Designing a nanobody against a helix-hairpin-helix protein

The binder covers a largely hydrophobic surface of helices and loops, with a few charged side chains, on its target, a helix-hairpin-helix DNA-binding motif class 1 domain-containing protein.

Target sequence: MARQELATLREQLLAVKGIGPETADSILLYALQKPVFVVDTYTKRILSRHGLIKAQADYTLLQGIFMHNLKKDVPLFKEYHALLVKLGKDFCRKQNPKCEICPLWSIKNV

Starting nanobody: QVQLQESGGGLVQAGGSLRLSCAASGSISSLFNTGWYRQAPGKQRELLASIHLGIFTKYADSVKDRFTISRDNAKNTVYLQINSLKPEDTAVYYCNSRSFSSSGSYYSYWGQGTQVTVSS

The two are predicted to dock like this:
Amino acid sequence: MARQELATLREQLLAVKGIGPETADSILLYALQKPVFVVDTYTKRILSRHGLIKAQADYTLLQGIFMHNLKKDVPLFKEYHALLVKLGKDFCRKQNPKCEICPLWSIKNV
Amino acid sequence: QVQLQESGGGLVQAGGSLRLSCAASGSISSLFNTGWYRQAPGKQRELLASIHLGIFTKYADSVKDRFTISRDNAKNTVYLQINSLKPEDTAVYYCNSRSFSSSGSYYSYWGQGTQVTVSS
């Protein structure tokens, strides 16, 4: 029942002009308290740079990885999203990344 | 306070296998970012495998076909399965858990290590 409501709400949001998946899922998670994971540009950048995903991975694939492997829990999804934003702002910055103090490991090819 | 305990080491013949465990006392998020290292006498400690964000795994090229890292949320434990062992794998194996807070503080916790000895 809750899953049908979530899917219906998401379809309705996506039908609004100018609303893409990231914005729709942000509204669902933060405003409507639905357990859907939000993928943003920080998430893609961090995972790509650490070799954890392929550069061409799309929104649906990335969202699915998190939602398949985590408990579907609103507080948990908010925490993960906030951590990834923080990582992207403070460590894995678009320019001049601070990789030496980053909490995530880098395993170099030798 | 987070404490890490490695276990599962021992003496094994070449070609054998072991499963190492890293158990955390504390919150489940303490194993969210966990790496397995090893250090042989006279050598630098080297990173072998890591779990990132509780989901994503990465391996050093030297071990990626033989070692598998995994996490069991129910037991608050991270494992390293080490297969096809060679005498060169003889070392003390350590787990390292890393965390950070909303303030940007970074914390790194180490276990005491577990000895793996591979006989030829």

All structures and outcomes here are computed predictions, with nothing measured in a lab. Numbering runs sequentially along each chain, without an antibody scheme. Each design is made from, and compared with, the best design so far. Residues are the binder's unless marked as the target's.

Q: H52 in CDR2 touches target L52, L104 and W105, and Y106 in CDR3 touches target P103. Is H52Q with Y106R a gain or a loss, in your view?

A: Seemingly a gain in predicted binding, and both are kept. Q52 hydrogen-bonds to the backbone of target W105, and R106 adds target I101. Either could explain it.

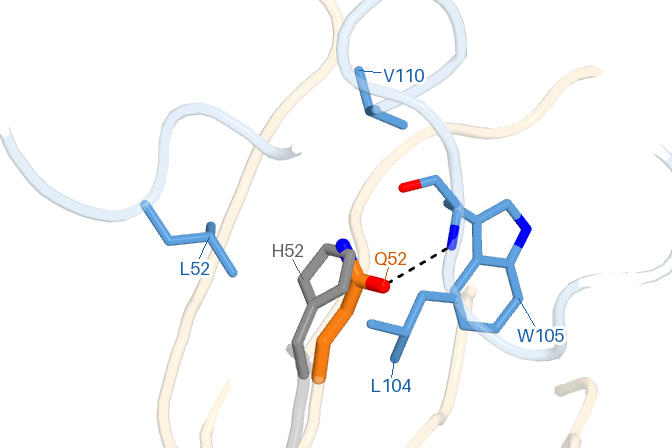
H52Q (old side chain gray, new orange) with target L52, L104, W105 and V110 (blue). In every panel, a dashed line is a polar contact in that particular model; the text goes by what most predictions agree on, which may be fewer bonds.

Q: In CDR2, G54 grazes target Y80 and Y59 grazes target V110. What would you expect from G54L with Y59F?

A: Expect roughly unchanged binding, so neither is kept. L54 rests against target Y80, apparently to little net benefit.

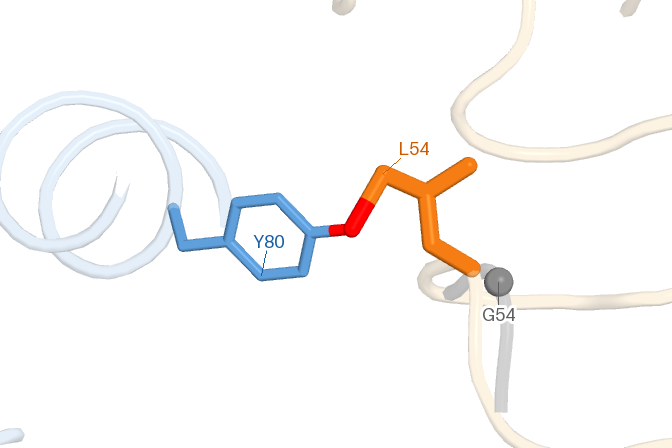
G54L beside target Y80.

Q: S50 in CDR2 contacts target W105 and V110, while F100 in CDR3 lies against target L83, K86, L87, F91 and P103. What do S50W and F100Y do to the complex's strength?

A: Nothing notable is predicted, and neither is kept. Y100 adds a hydrogen bond to the backbone of target L83, while W50 trades one to target V110 for packing. The effects may cancel.

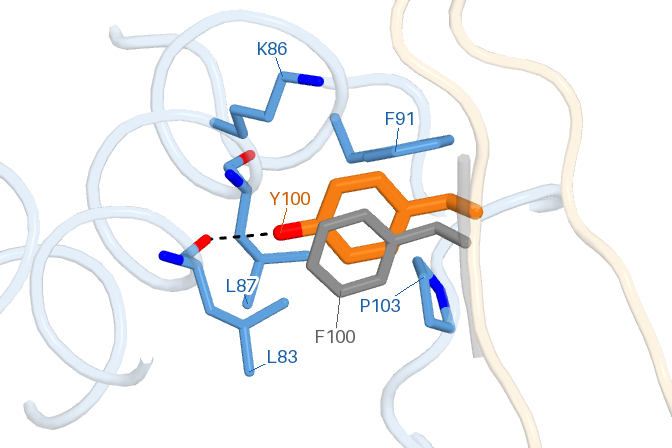
F100Y among target L83, K86, L87, F91 and P103.

Q: Q52 bonds to target W105, and F56 in CDR2 nestles against target L47, L52, I65 and F66. How do Q52T and F56N alter recognition?

A: Predicted recognition worsens greatly, and the binder cannot be placed reliably. Asparagine probably suits that hydrophobic patch poorly, though Q52T may contribute.

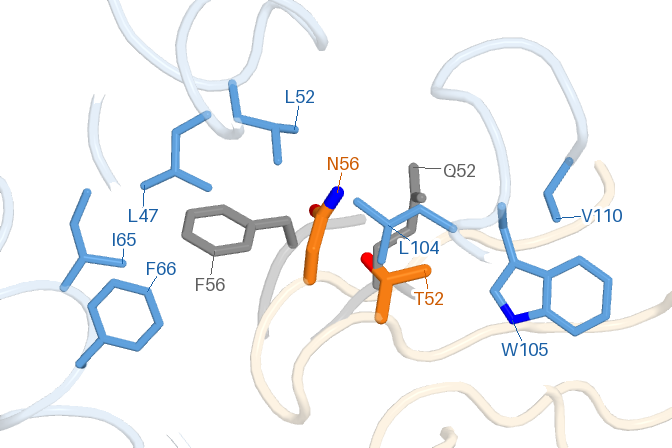
F56N and Q52T with target L47, L52, I65, F66 and W105.

Q: R98 in CDR3 lies along target P103 and W105, and F100 covers the patch around target L87. Do R98V and F100E reduce affinity?

A: Yes, predicted affinity decreases. V98 loses target W105, as do binder L47 and S50. E100 covers less of the patch and sits near target D90, which probably repels it.

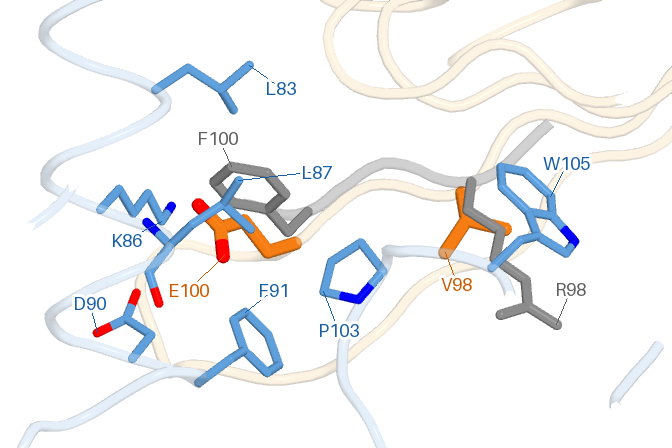
F100E and R98V with target L87, D90, P103 and W105.

Q: L31 in CDR1 has no lasting target contact, and F100 touches target L83 and its neighbours. Say we introduce L31I and F100Y. Gain, loss, or no real change?

A: A predicted gain, and both are kept. The Y100 hydroxyl bonds to the backbone of target L83 while the ring keeps its contacts. Binder I28, S29 and F32 newly meet target Y80, L83 and L84, respectively, though L53 loses its backbone bond to target Y80. F100Y brings no gain alongside S50W, so it cannot take sole credit.

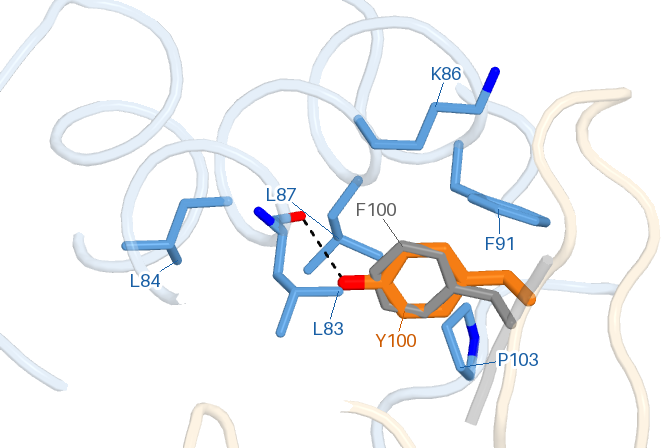
F100Y with target L83, L84, K86, L87, F91 and P103.

Q: N33 in CDR1 skims target P103 to W105, and G104 in CDR3 skims target K86, D90, F91 and I101. Would you call N33Q with G104A a gain or a loss?

A: Seemingly a large loss in predicted binding. Q33 bonds to the backbone of target W105, but the binder moves and framework Y37 loses its bond to that residue. A104 makes no lasting contact. Either site may lack room for a larger residue.

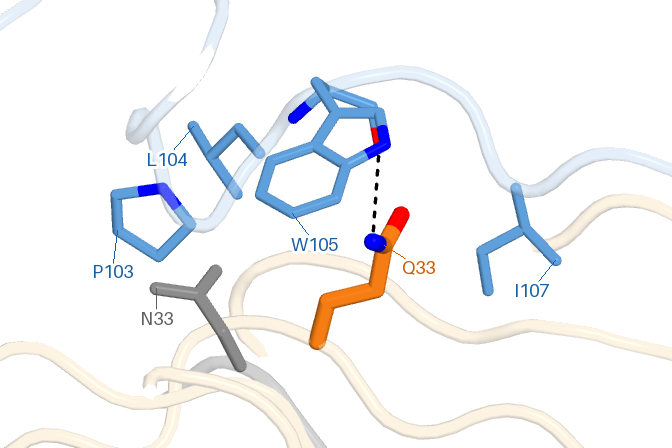
N33Q near target P103, L104, W105 and I107.

Q: T34 in CDR1 brushes target W105, and K58 in CDR2 rests on target V110. What would you expect from T34G with K58E?

A: Expect much weaker binding. E58 meets target L52 and I107, the binder repositions, and I28 and S29 lose contacts. The charge reversal or a loosened CDR1 could be responsible.

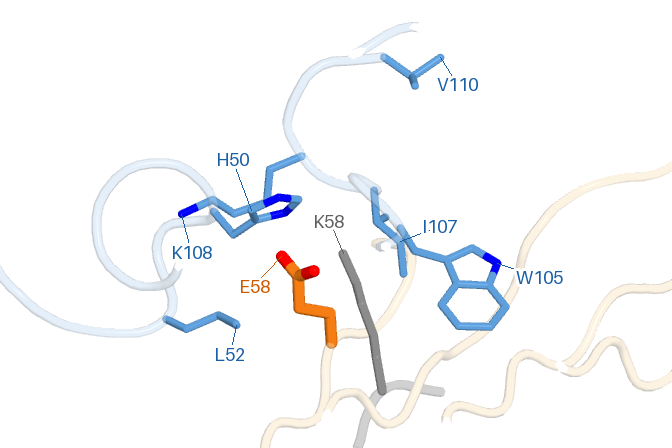
K58E with target H50, L52, I107, K108 and V110.

Q: In CDR3, the S102 backbone bonds to target K86, and R106 leans on target F91 and P103. What do S102G and R106F do to the complex's strength?

A: They weaken it sharply in the prediction. G102 loses the bond, and F106 leaves target F91, touching target I101 to P103. Some CDR1 contacts also go, suggesting a disturbance beyond CDR3.

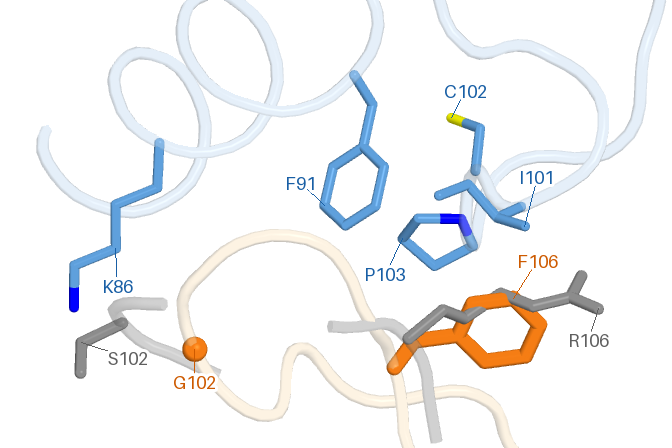
R106F and S102G with target K86, F91, I101, C102 and P103.

Q: In CDR1, I28 sits against target E79 and Y80, and T34 brushes target W105. How do I28R and T34W alter recognition?

A: Modelled recognition worsens. R28 finds no stable partner, despite the negative charge of target E79, and W34 adds little contact. Losing the isoleucine's packing is a plausible cause.

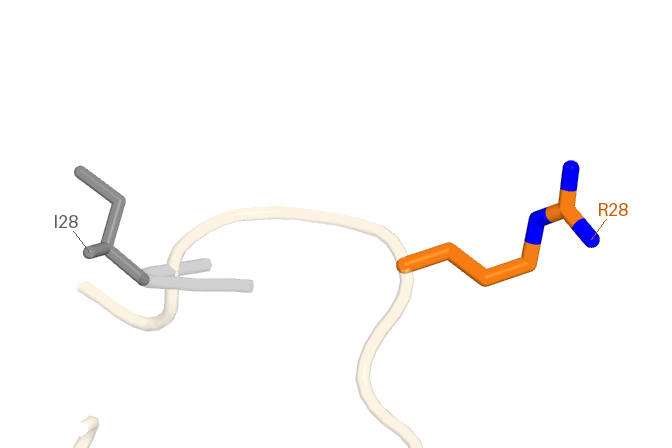
I28R, with the old binder laid onto the new pose and no target residue close enough to draw.

Q: S29 in CDR1 touches target L83, and N96 in CDR3 just reaches target W105. Do S29T and N96Y reduce affinity?

A: Yes, predicted affinity falls steeply. Y96 presses against target W105, but T29 disengages, and I28 and F32 lose contacts. The added bulk may pry CDR1 away.

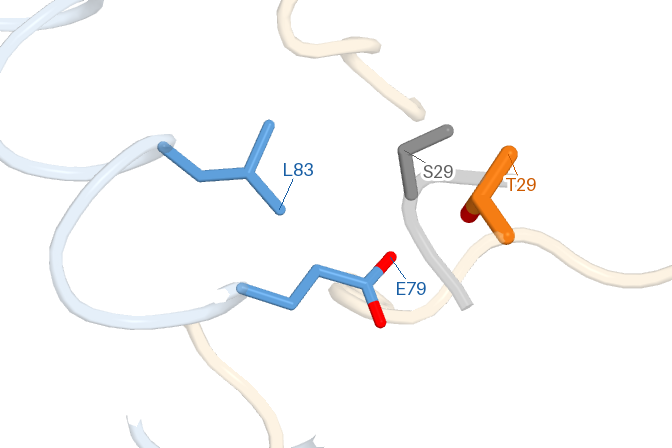
S29T near target E79 and L83.

Q: Q52 bonds to target W105, and the G54 backbone now bonds to target Y80. Say we introduce Q52F and G54D. Gain, loss, or no real change?

A: A predicted loss. D54 bonds to target Y80 and F52 touches target L47, L104 and I107, but the binder sits differently. Phenylalanine cannot supply glutamine's hydrogen bond, which may matter.

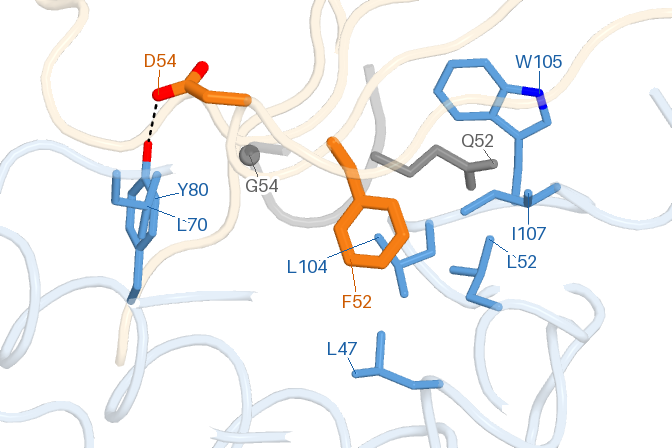
Q52F and G54D with target L47, Y80, L104, W105 and I107.

Q: Y100 covers the patch around target L87 and bonds to target L83, while G104 skims the surface near target D90. Is Y100S with G104R a gain or a loss, in your view?

A: Seemingly a loss in computed binding. S100 retains only target F91 and P103, and R104 merely grazes target I101. New contacts from S103 probably cannot make up for the missing ring.

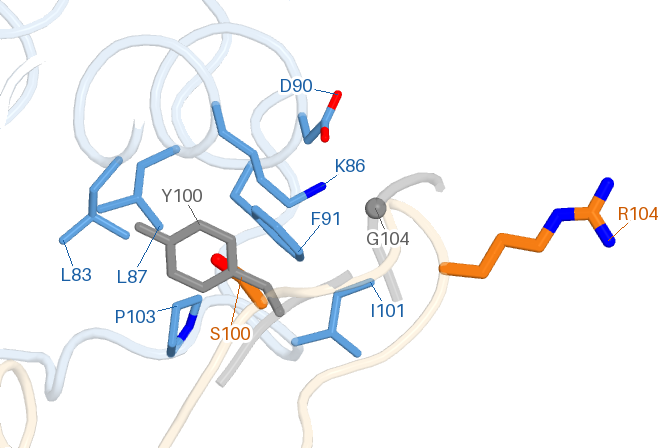
Y100S and G104R with target L83, L87, D90, F91, I101 and P103.

Q: S27 in CDR1 lightly contacts target E79, and the G54 backbone bonds to target Y80. What would you expect from S27K with G54Y?

A: Expect far weaker binding. K27 has no lasting contact, Y54 swaps the bond for packing, and I28 loses target E79 and Y80. Crowding is possible, although leucine at 54 is tolerated in an earlier design.

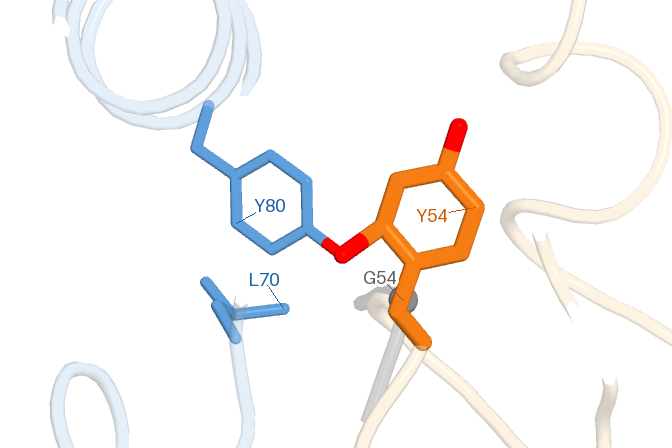
G54Y beside target L70 and Y80.

Q: S27 lies at the edge of target E79, and F56 covers target L47, L52 and I65. What do S27A and F56D do to the complex's strength?

A: They are predicted to weaken it severely, leaving no trustworthy arrangement of the chains. Burying a charge against hydrophobic side chains is the likely cost, consistent with the F56N design.

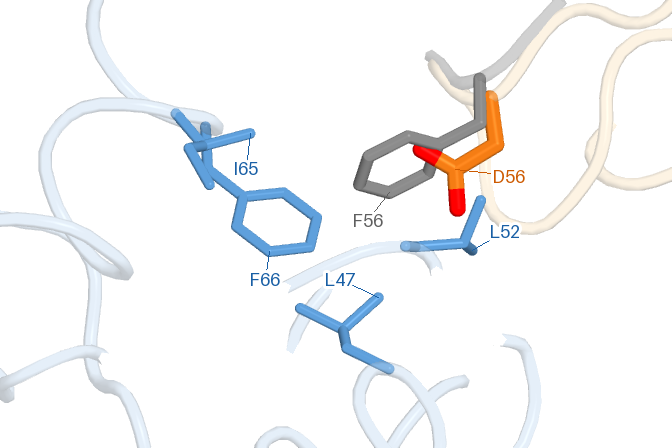
F56D laid onto the earlier design's pose, with target L47, L52, I65 and F66.

Q: L53 in CDR2 fits among target I46, L84 and L104, and R98 lies along target P103 and W105. How do L53Y and R98T alter recognition?

A: Predicted recognition worsens greatly, and the binder's position becomes uncertain. Tyrosine may be too large for the site, and threonine, like valine, may be too short to reach target W105.

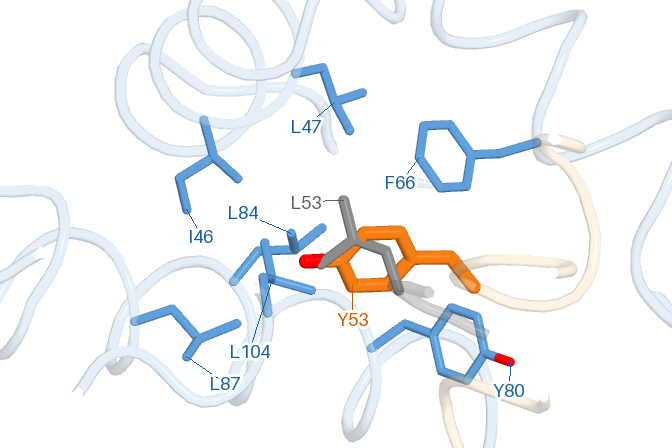
L53Y among target I46, L47, F66, Y80, L84, L87 and L104.

Q: In CDR3, the S102 backbone bonds to target K86, which S103 only grazes. Do S102G and S103G reduce affinity?

A: No, predicted affinity increases, and both are kept. G102 gives up its bond, but the G103 backbone bonds to target D90, perhaps because glycines let the loop bend. This hints that R106F drives the earlier loss involving S102G, though no design isolates it.

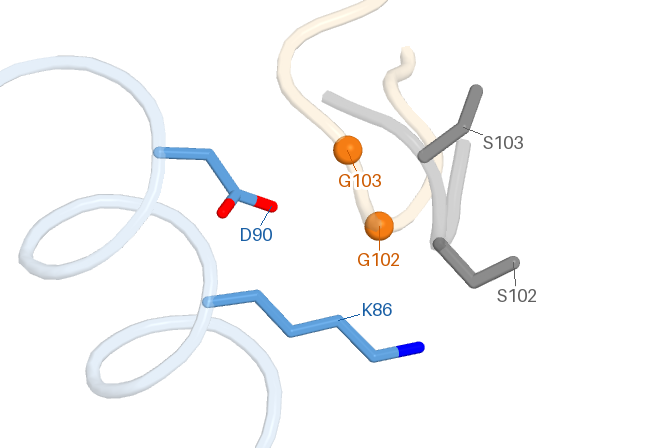
S102G and S103G with target K86 and D90.

This design is the best overall, predicted to bind far better than the start and with a confidently modelled interface. It carries the replacements L31I, H52Q, F100Y, S102G, S103G and Y106R.

Final sequence: QVQLQESGGGLVQAGGSLRLSCAASGSISSIFNTGWYRQAPGKQRELLASIQLGIFTKYADSVKDRFTISRDNAKNTVYLQINSLKPEDTAVYYCNSRSYSGGGSRYSYWGQGTQVTVSS

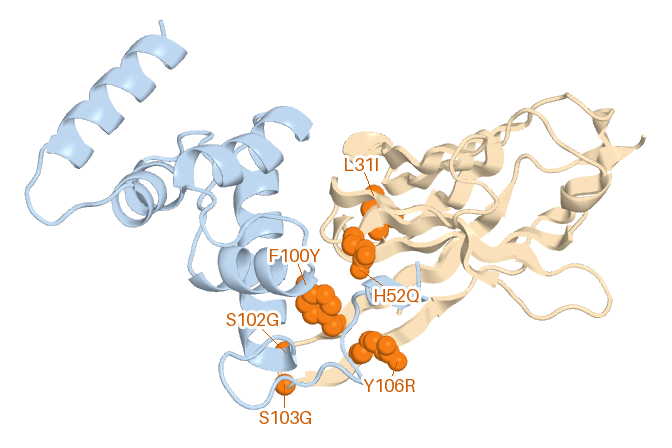
The final complex, with the target pale blue, the binder pale orange and changed side chains as orange spheres.

The predictions favor hydrophobic coverage supported by hydrogen bonds to the target's backbone, though paired replacements leave individual credit uncertain. In CDR2, that means an aromatic ring at 56, aliphatic side chains at 53 and 55, and glutamine at 52. Binder Y37, L47, S50, Q52 and the long R98 surround target W105. In CDR3, they favor an aromatic residue at 100, a flexible glycine tip near target D90, and arginine at 106. In CDR1, I28, S29 and F32 hold the target helix from E79 to L84, and many losing designs loosen that grip.

The predictions argue against small polar or acidic residues at 56 and 100, short side chains at 98, and new contacts that come at the price of displacing the binder or lifting CDR1.